User: A phenylalanine on one of the target's strands meets both a helix and a strand of this minibinder. The target is a cupin from Mycobacteriaceae: MTFFDIGQRGVDGVTKIEAANAYGQMADGRHGTFLRFTPGFVSPLHSHSADYAAVVIKGTMANYKPGETPIPLGPGGFWYQKGKQAHTTACVSETEGLIFLIQGVGFDAQIPPVTD

The binder starts as: MSKEDKVLKKILKKAKKSKDGKIEDFDDDDFSEENIELIEKAFKNQTKKYKSEKPVDKDGNFQGKLKL

Modelled complex:
Amino acid sequence: MTFFDIGQRGVDGVTKIEAANAYGQMADGRHGTFLRFTPGFVSPLHSHSADYAAVVIKGTMANYKPGETPIPLGPGGFWYQKGKQAHTTACVSETEGLIFLIQGVGFDAQIPPVTD
Amino acid sequence: MSKEDKVLKKILKKAKKSKDGKIEDFDDDDFSEENIELIEKAFKNQTKKYKSEKPVDKDGNFQGKLKL
């Protein structure tokens, strides 16, 4: 399977996220998607419309709320993120991050966050 | 190890072998509807394990190590 640029950039304007569809379509409906992150990627503060769960395959990721100390999650790390909550996702390793993400509806990013 | 956990572990192991930004190692059956259901069940099982061992945070999130 082949990775494509999803058009999202880190706060530096250079780092990016790319996706490979494992099943379903990332933008529309139920899906499982591999996401890879440029080393050092730090997202803007954002939210999603829906919950997702993710597992780390390569590199080290962090997913955290405002004011929270980021906790590094290496390979085998797992997280659940509720929709409509402000958070940041980062690749904190000097090597690319690779995760597998599952979601019951299409993926989005809301910048600035849209919260409950 | 449950059937669903074995399927998830196999998928993750294949993905870990990716090089030069390509994942070339998947078979047509790896993401069959049967395997998709098992993969999603494995994720649900992980969610249940975390909720039973640690409370989710006040906002309903959690993180930790995958338990396969």

Reply: That is target F78, part of a hydrophobic surface with V55, I57, F100 and I102. All structures and outcomes here are model predictions, untested by experiment. Each design mutates the incumbent, the best binder so far.

User: Consider I to Y at position 11, Q to I at 46, Q to V at 63 and K to T at 65. I11 grazes target F34, Q46 touches F78, and Q63 and K65 hydrogen-bond to the target's backbone. Does this raise, lower or preserve binding?

Reply: It lowers predicted binding. Y11 reaches target F100 and I46 keeps F78, but V63 loses target W79, and neither V63 nor T65 retains its hydrogen bond. Those losses may outweigh the added packing.

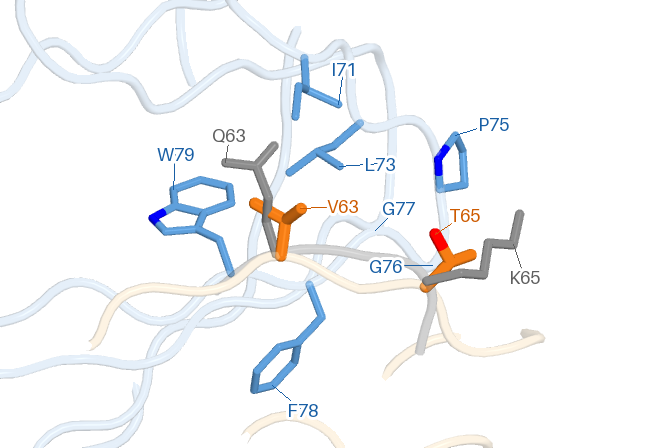
Q to V at 63 and K to T at 65 near target L73, P75 and W79, with old side chains gray, new ones orange and target residues blue. The close-ups each come from a single predicted structure, whose polar contacts are dashed; only those that persist from model to model count as bonds in the text.

User: Take L to A at position 12, A to K at 15, F to W at 31 and E to Y at 33. The originals touch target V55, I57, F34 and Y23, and E33 pairs with R30. Does the variant hold on as well?

Reply: No, it is predicted to hold far less well. No reliable bound arrangement emerges, so contacts cannot explain why.

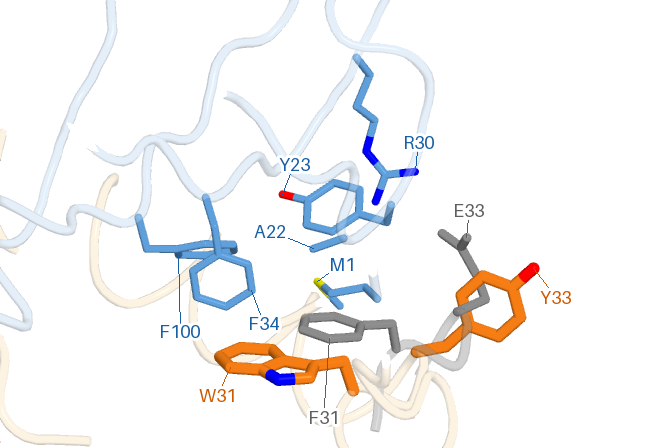
F to W at 31 and E to Y at 33, laid onto the incumbent's pose near target Y23, R30 and F34.

User: With F to P at position 26 and F to V at 31, would it lose grip? Both phenylalanines touch target M1 and F34, and F31 also meets A22 and Y23.

Reply: Yes, its predicted grip loosens greatly. P26 trades target F34 for L98, and V31 loses A22 and Y23. The smaller pair probably covers this patch poorly.

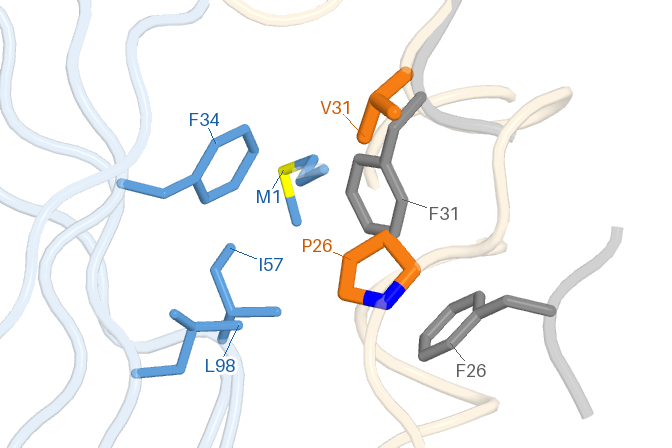
F to P at 26 and F to V at 31 near target M1, F34 and L98, with the old binder laid onto the new pose.

User: Consider I to G at position 23 and F to V at 62. I23 bonds to target M1 and touches F3 and F34, while F62 lies against F78 and Y80. What happens to binding?

Reply: Predicted binding is preserved, and the incumbent stays. G23 makes almost no contact. V62 loses target F78 but keeps its packing and backbone hydrogen bond with Y80, which may be what counts.

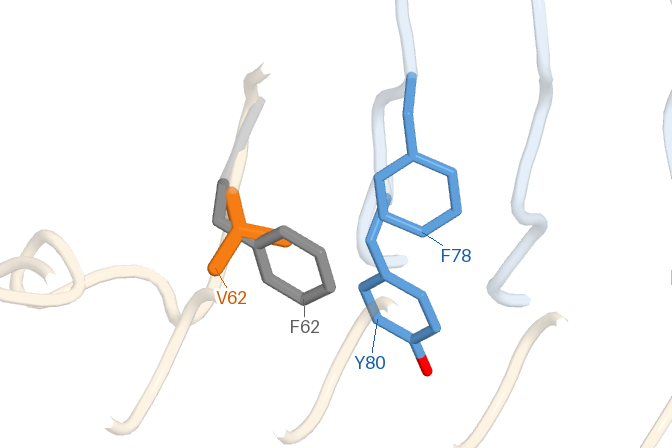
F to V at 62 beside target F78 and Y80.

User: Take G to A at position 21, F to L at 43, D to G at 59 and Q to R at 63. G21 bonds to target R36, F43 nestles among A53, A54, F78, F100 and I102, D59 pairs with target K65, and Q63 bonds to N63. Does it hold as well?

Reply: No, less well in the model. R63 gains a salt bridge to target E68, but G59 loses one, A21 exchanges R36 for K58, and L43 leaves A53 and A54 for V55. Leucine may fill that hollow less completely.

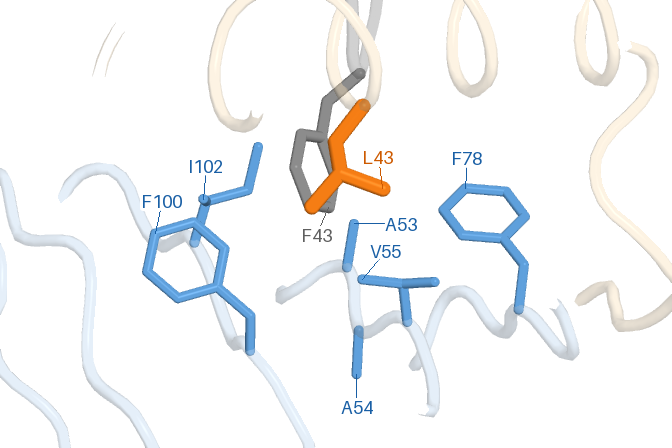
F to L at 43 among target A53, A54, V55, F78, F100 and I102.

User: Would F to L at position 26 and Y to I at 50 cost it grip? F26 touches target M1 and F34, and Y50 touches F78.

Reply: No, its predicted grip tightens, and this becomes the incumbent. L26 and I50 keep the same partners, while binder T47 gains target F78 and E40 gains I102. Less bulk may let the second helix settle better, though neither mutation can be credited alone.

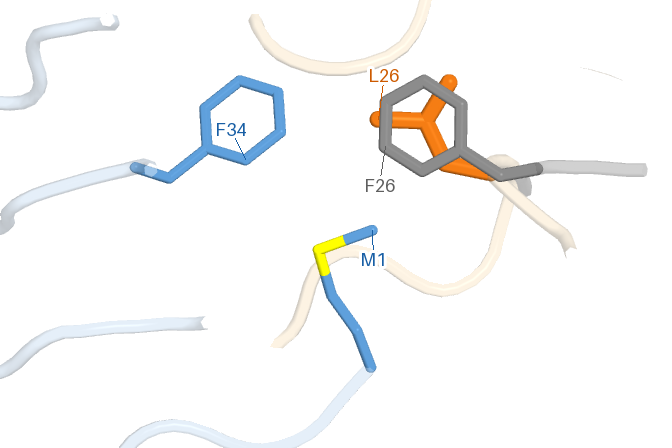
F to L at 26 beside target M1 and F34.

User: Consider I to G at position 23 and F to V at 62 on this incumbent, where I23 still meets target M1, F3 and F34, and F62 meets F78 and Y80. Does binding change?

Reply: It is predicted to stay about level, so neither is kept. G23 again sheds its contacts and V62 holds target Y80, suggesting both larger side chains are dispensable.

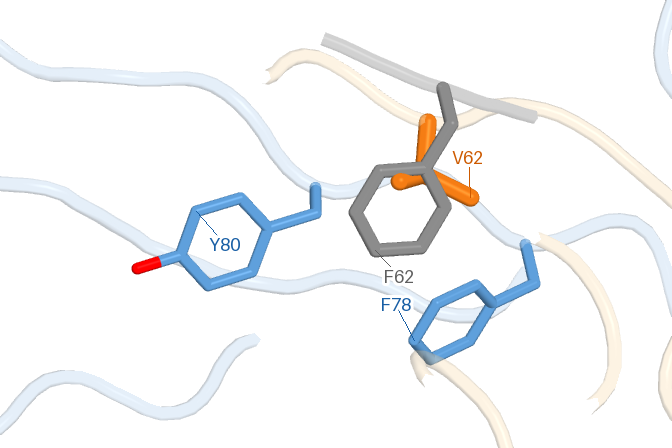
F to V at 62 near target F78 and Y80.

User: Take L to V at position 12, L to N at 26, T to I at 47 and F to R at 62. L12 touches target V55 and I57, L26 touches M1 and F34, and the others meet F78. Does it still hold as well?

Reply: No, the predicted hold is far weaker. I47 adds target Y80, but V12 loses V55, N26 disengages, and R62 keeps only its backbone bond. Shorter or polar replacements probably leave hydrophobic surface uncovered.

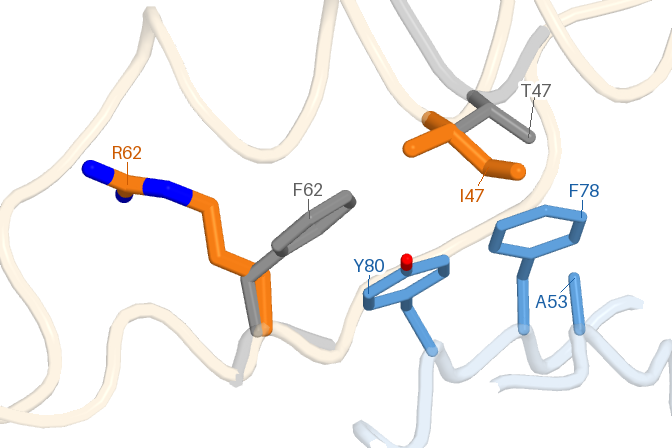
T to I at 47 and F to R at 62 near target F78 and Y80.

User: Would it lose grip with S to I at position 2, I to Q at 36, I to Y at 50 and E to Y at 53? I36 touches target Y23, I50 touches F78, and the others have no steady partner.

Reply: Yes, its modelled grip loosens, although Q36 keeps target Y23 and bonds to R30. I2 and Y53 add no contacts. With tyrosine back at 50, binder T47 loses F78, hinting that the ring hinders nearby packing.

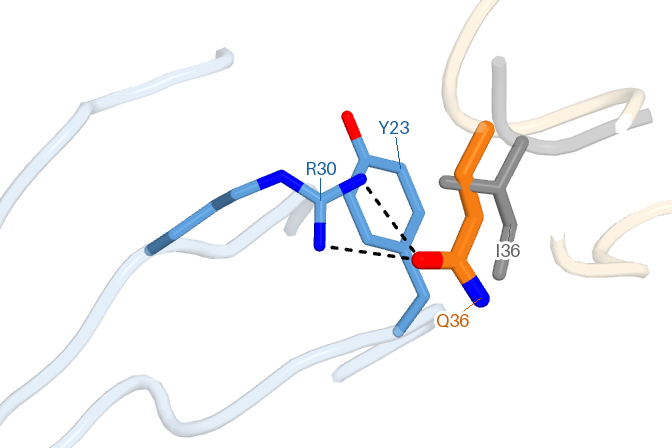
I to Q at 36 beside target Y23 and R30.

User: Consider K to V at position 19, I to K at 23, D to K at 27 and F to V at 62. K19 and D27 lack steady partners, I23 meets target M1, F3 and F34, and F62 meets F78 and Y80. Does binding rise, fall or hold?

Reply: Predicted binding rises, and all four pass into the new incumbent. V19 packs against target F3 and L98, K23 and K27 make no lasting contact, and V62 keeps Y80. Binder L12 also reaches F100. The new hydrophobic contact at 19 is a plausible cause, though it is not isolated.

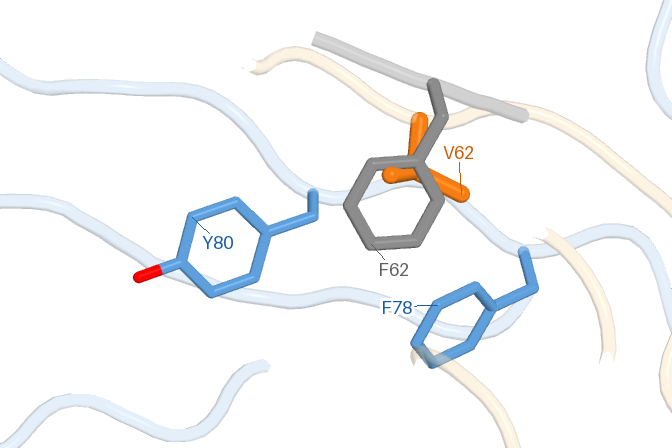
F to V at 62 next to target F78 and Y80.

User: Take I to M at position 11, L to Q at 26, G to N at 60 and V to T at 62. I11 and G60 only brush the target, L26 touches its M1 and F34, and V62 its Y80. Is the hold as good?

Reply: No, it is predicted to be much poorer. M11 gains target F34 and F100, and N60 grazes target K65, but Q26 disengages and T62 keeps only its backbone bond. Polar residues at 26 and 62 again appear ill suited to these aromatic neighbours.

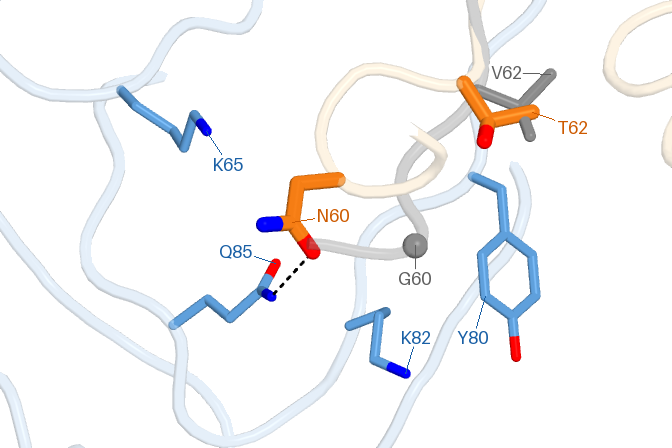
G to N at 60 and V to T at 62 near target K65, Y80 and K82.

User: Would grip suffer with I to Q at position 11, S to A at 18, E to W at 33 and E to P at 37? I11 grazes target F34, S18 bonds to M1, E33 pairs with R30, and E37 brushes R30.

Reply: Yes, the predicted grip loosens sharply. W33 merely skims target R30, and the other three lose contact. The missing salt bridge may matter, and proline could distort the second helix.

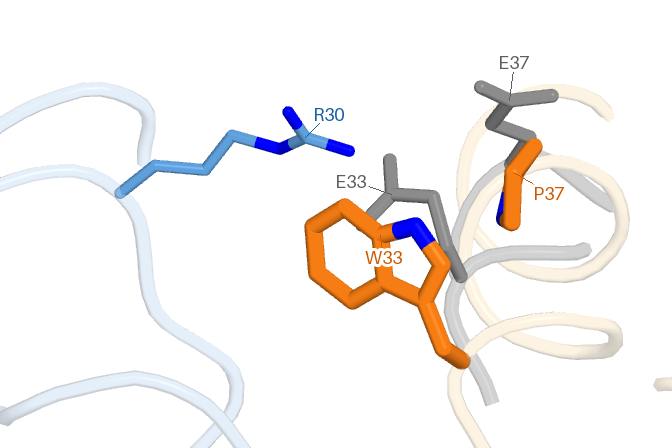
E to W at 33 and E to P at 37 near target R30.

User: Consider K to E at position 13, which has no steady partner, and D to E at 20, which pairs with target K58. How does binding respond?

Reply: Predicted binding is preserved, leaving the incumbent in place. E13 stays free and E20 keeps the salt bridge, so either acid seems to suit target K58.

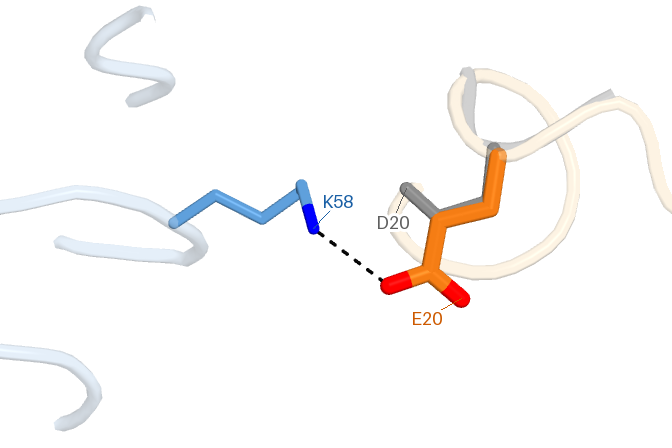
D to E at 20 beside target K58.

User: Take S to I at position 18 and K to N at 65. The originals bond to the backbone of target M1 and P75, respectively. Does it hold as well?

Reply: Yes, about as well in the model, and the incumbent stands. I18 packs against target M1, while N65 only brushes G76 and G77. Neither hydrogen bond appears essential.

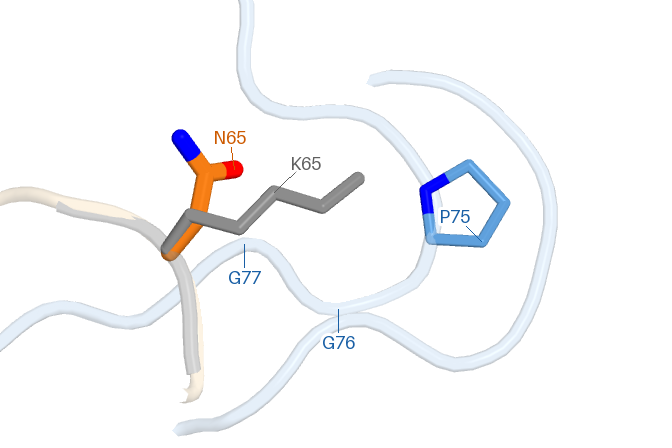
K to N at 65 near target P75, G76 and G77.

User: Would it lose grip with L to G at position 12, K to R at 16, F to L at 43 and I to V at 50? L12 covers target V55, I57 and F100, K16 meets I57 and K58, F43 fills its hollow, and I50 touches F78.

Reply: Yes, the predicted loss is large. V50 keeps target F78, but G12 and R16 scarcely reach I57, and L43 touches only V55 and I102. Thinning the hydrophobic core from both helices is the likely cause.

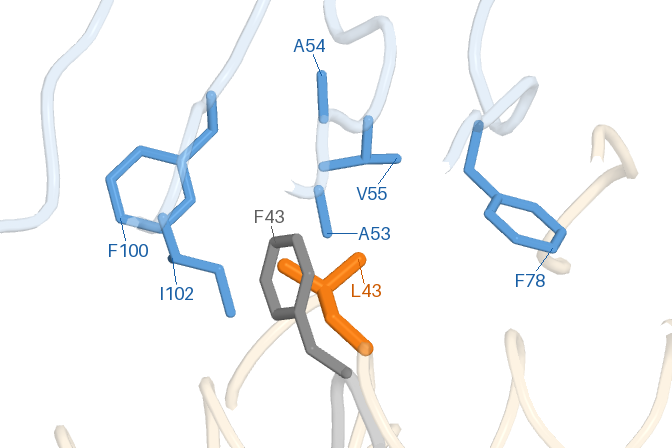
F to L at 43 near target A53, V55, F78, F100 and I102.

User: Consider K to D at position 16, which touches target I57 and K58, and T to Q at 47, which touches F78. What is the effect?

Reply: Predicted binding is about the same, so the incumbent remains. D16 forms a salt bridge with target K58 and Q47 adds Y80, while binder S18 loses its bond to M1. The extra contacts bring no clear gain.

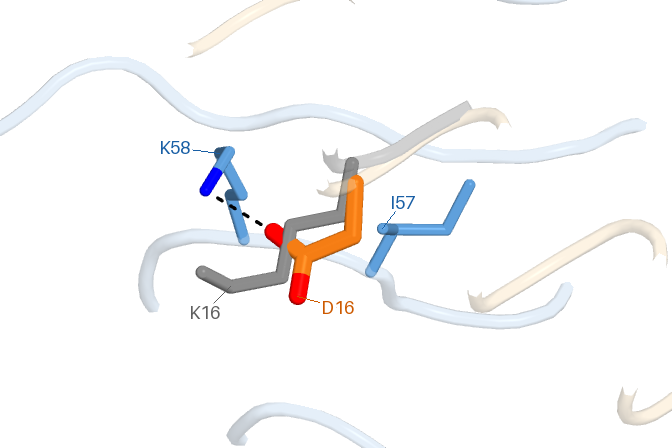
K to D at 16 beside target I57 and K58.

User: Take I to F at position 50, N to I at 61, V to F at 62 and K to L at 65. I50 touches target F78, N61 bonds to K82 and Q85, V62 meets Y80, and binder K65 bonds to P75. Does it hold as well?

Reply: No, it is expected to hold less well. F50 and F62 keep their partners, but I61 and L65 forfeit their hydrogen bonds. With a ring at 50, binder T47 again loses target F78. That and the bonds lost at 61 may both contribute.

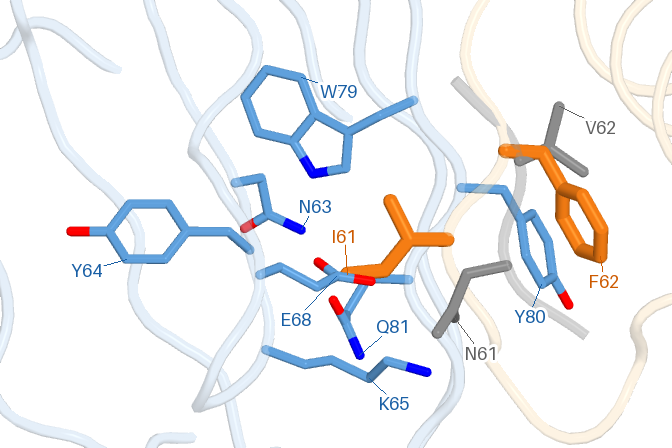
N to I at 61 and V to F at 62 near target K65, Y80 and Q81.

User: Which design is best overall, and what does this target want?

Reply: The best carries V19, K23, L26, K27, I50 and V62. It is predicted to bind far better than the start, with a confidently modelled interface: MSKEDKVLKKILKKAKKSVDGKKEDLKDDDFSEENIELIEKAFKNQTKKIKSEKPVDKDGNVQGKLKL

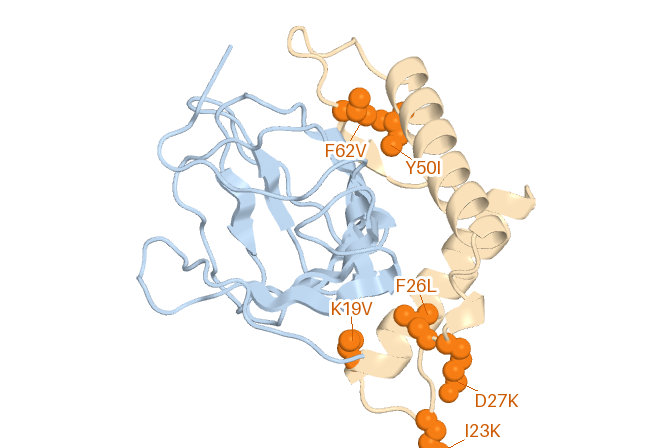
The final complex, with the target pale blue, the binder pale orange and side chains that differ from the start as orange spheres.

Because mutations come in groups, the preferences are inferences. The predictions favor a hydrophobic core, with binder F43 among target A53, F78, F100 and I102, and L12 over V55 and I57. They favor leucine at 26 and phenylalanine at 31 against target F34, valine at 19 against F3 and L98, and isoleucine at 50 against F78.

Binder positions 62, 64 and 66 pair through their backbones with target Y80, F78 and G76, and valine suffices at 62. Around the rim, the predictions favor acids facing target R30 and K58, and a hydrogen-bonding residue at 61. They argue against shrinking 12, 31 or 43, placing polar residues at 26 or 62, putting a ring at 50, or introducing proline at 26 or 37.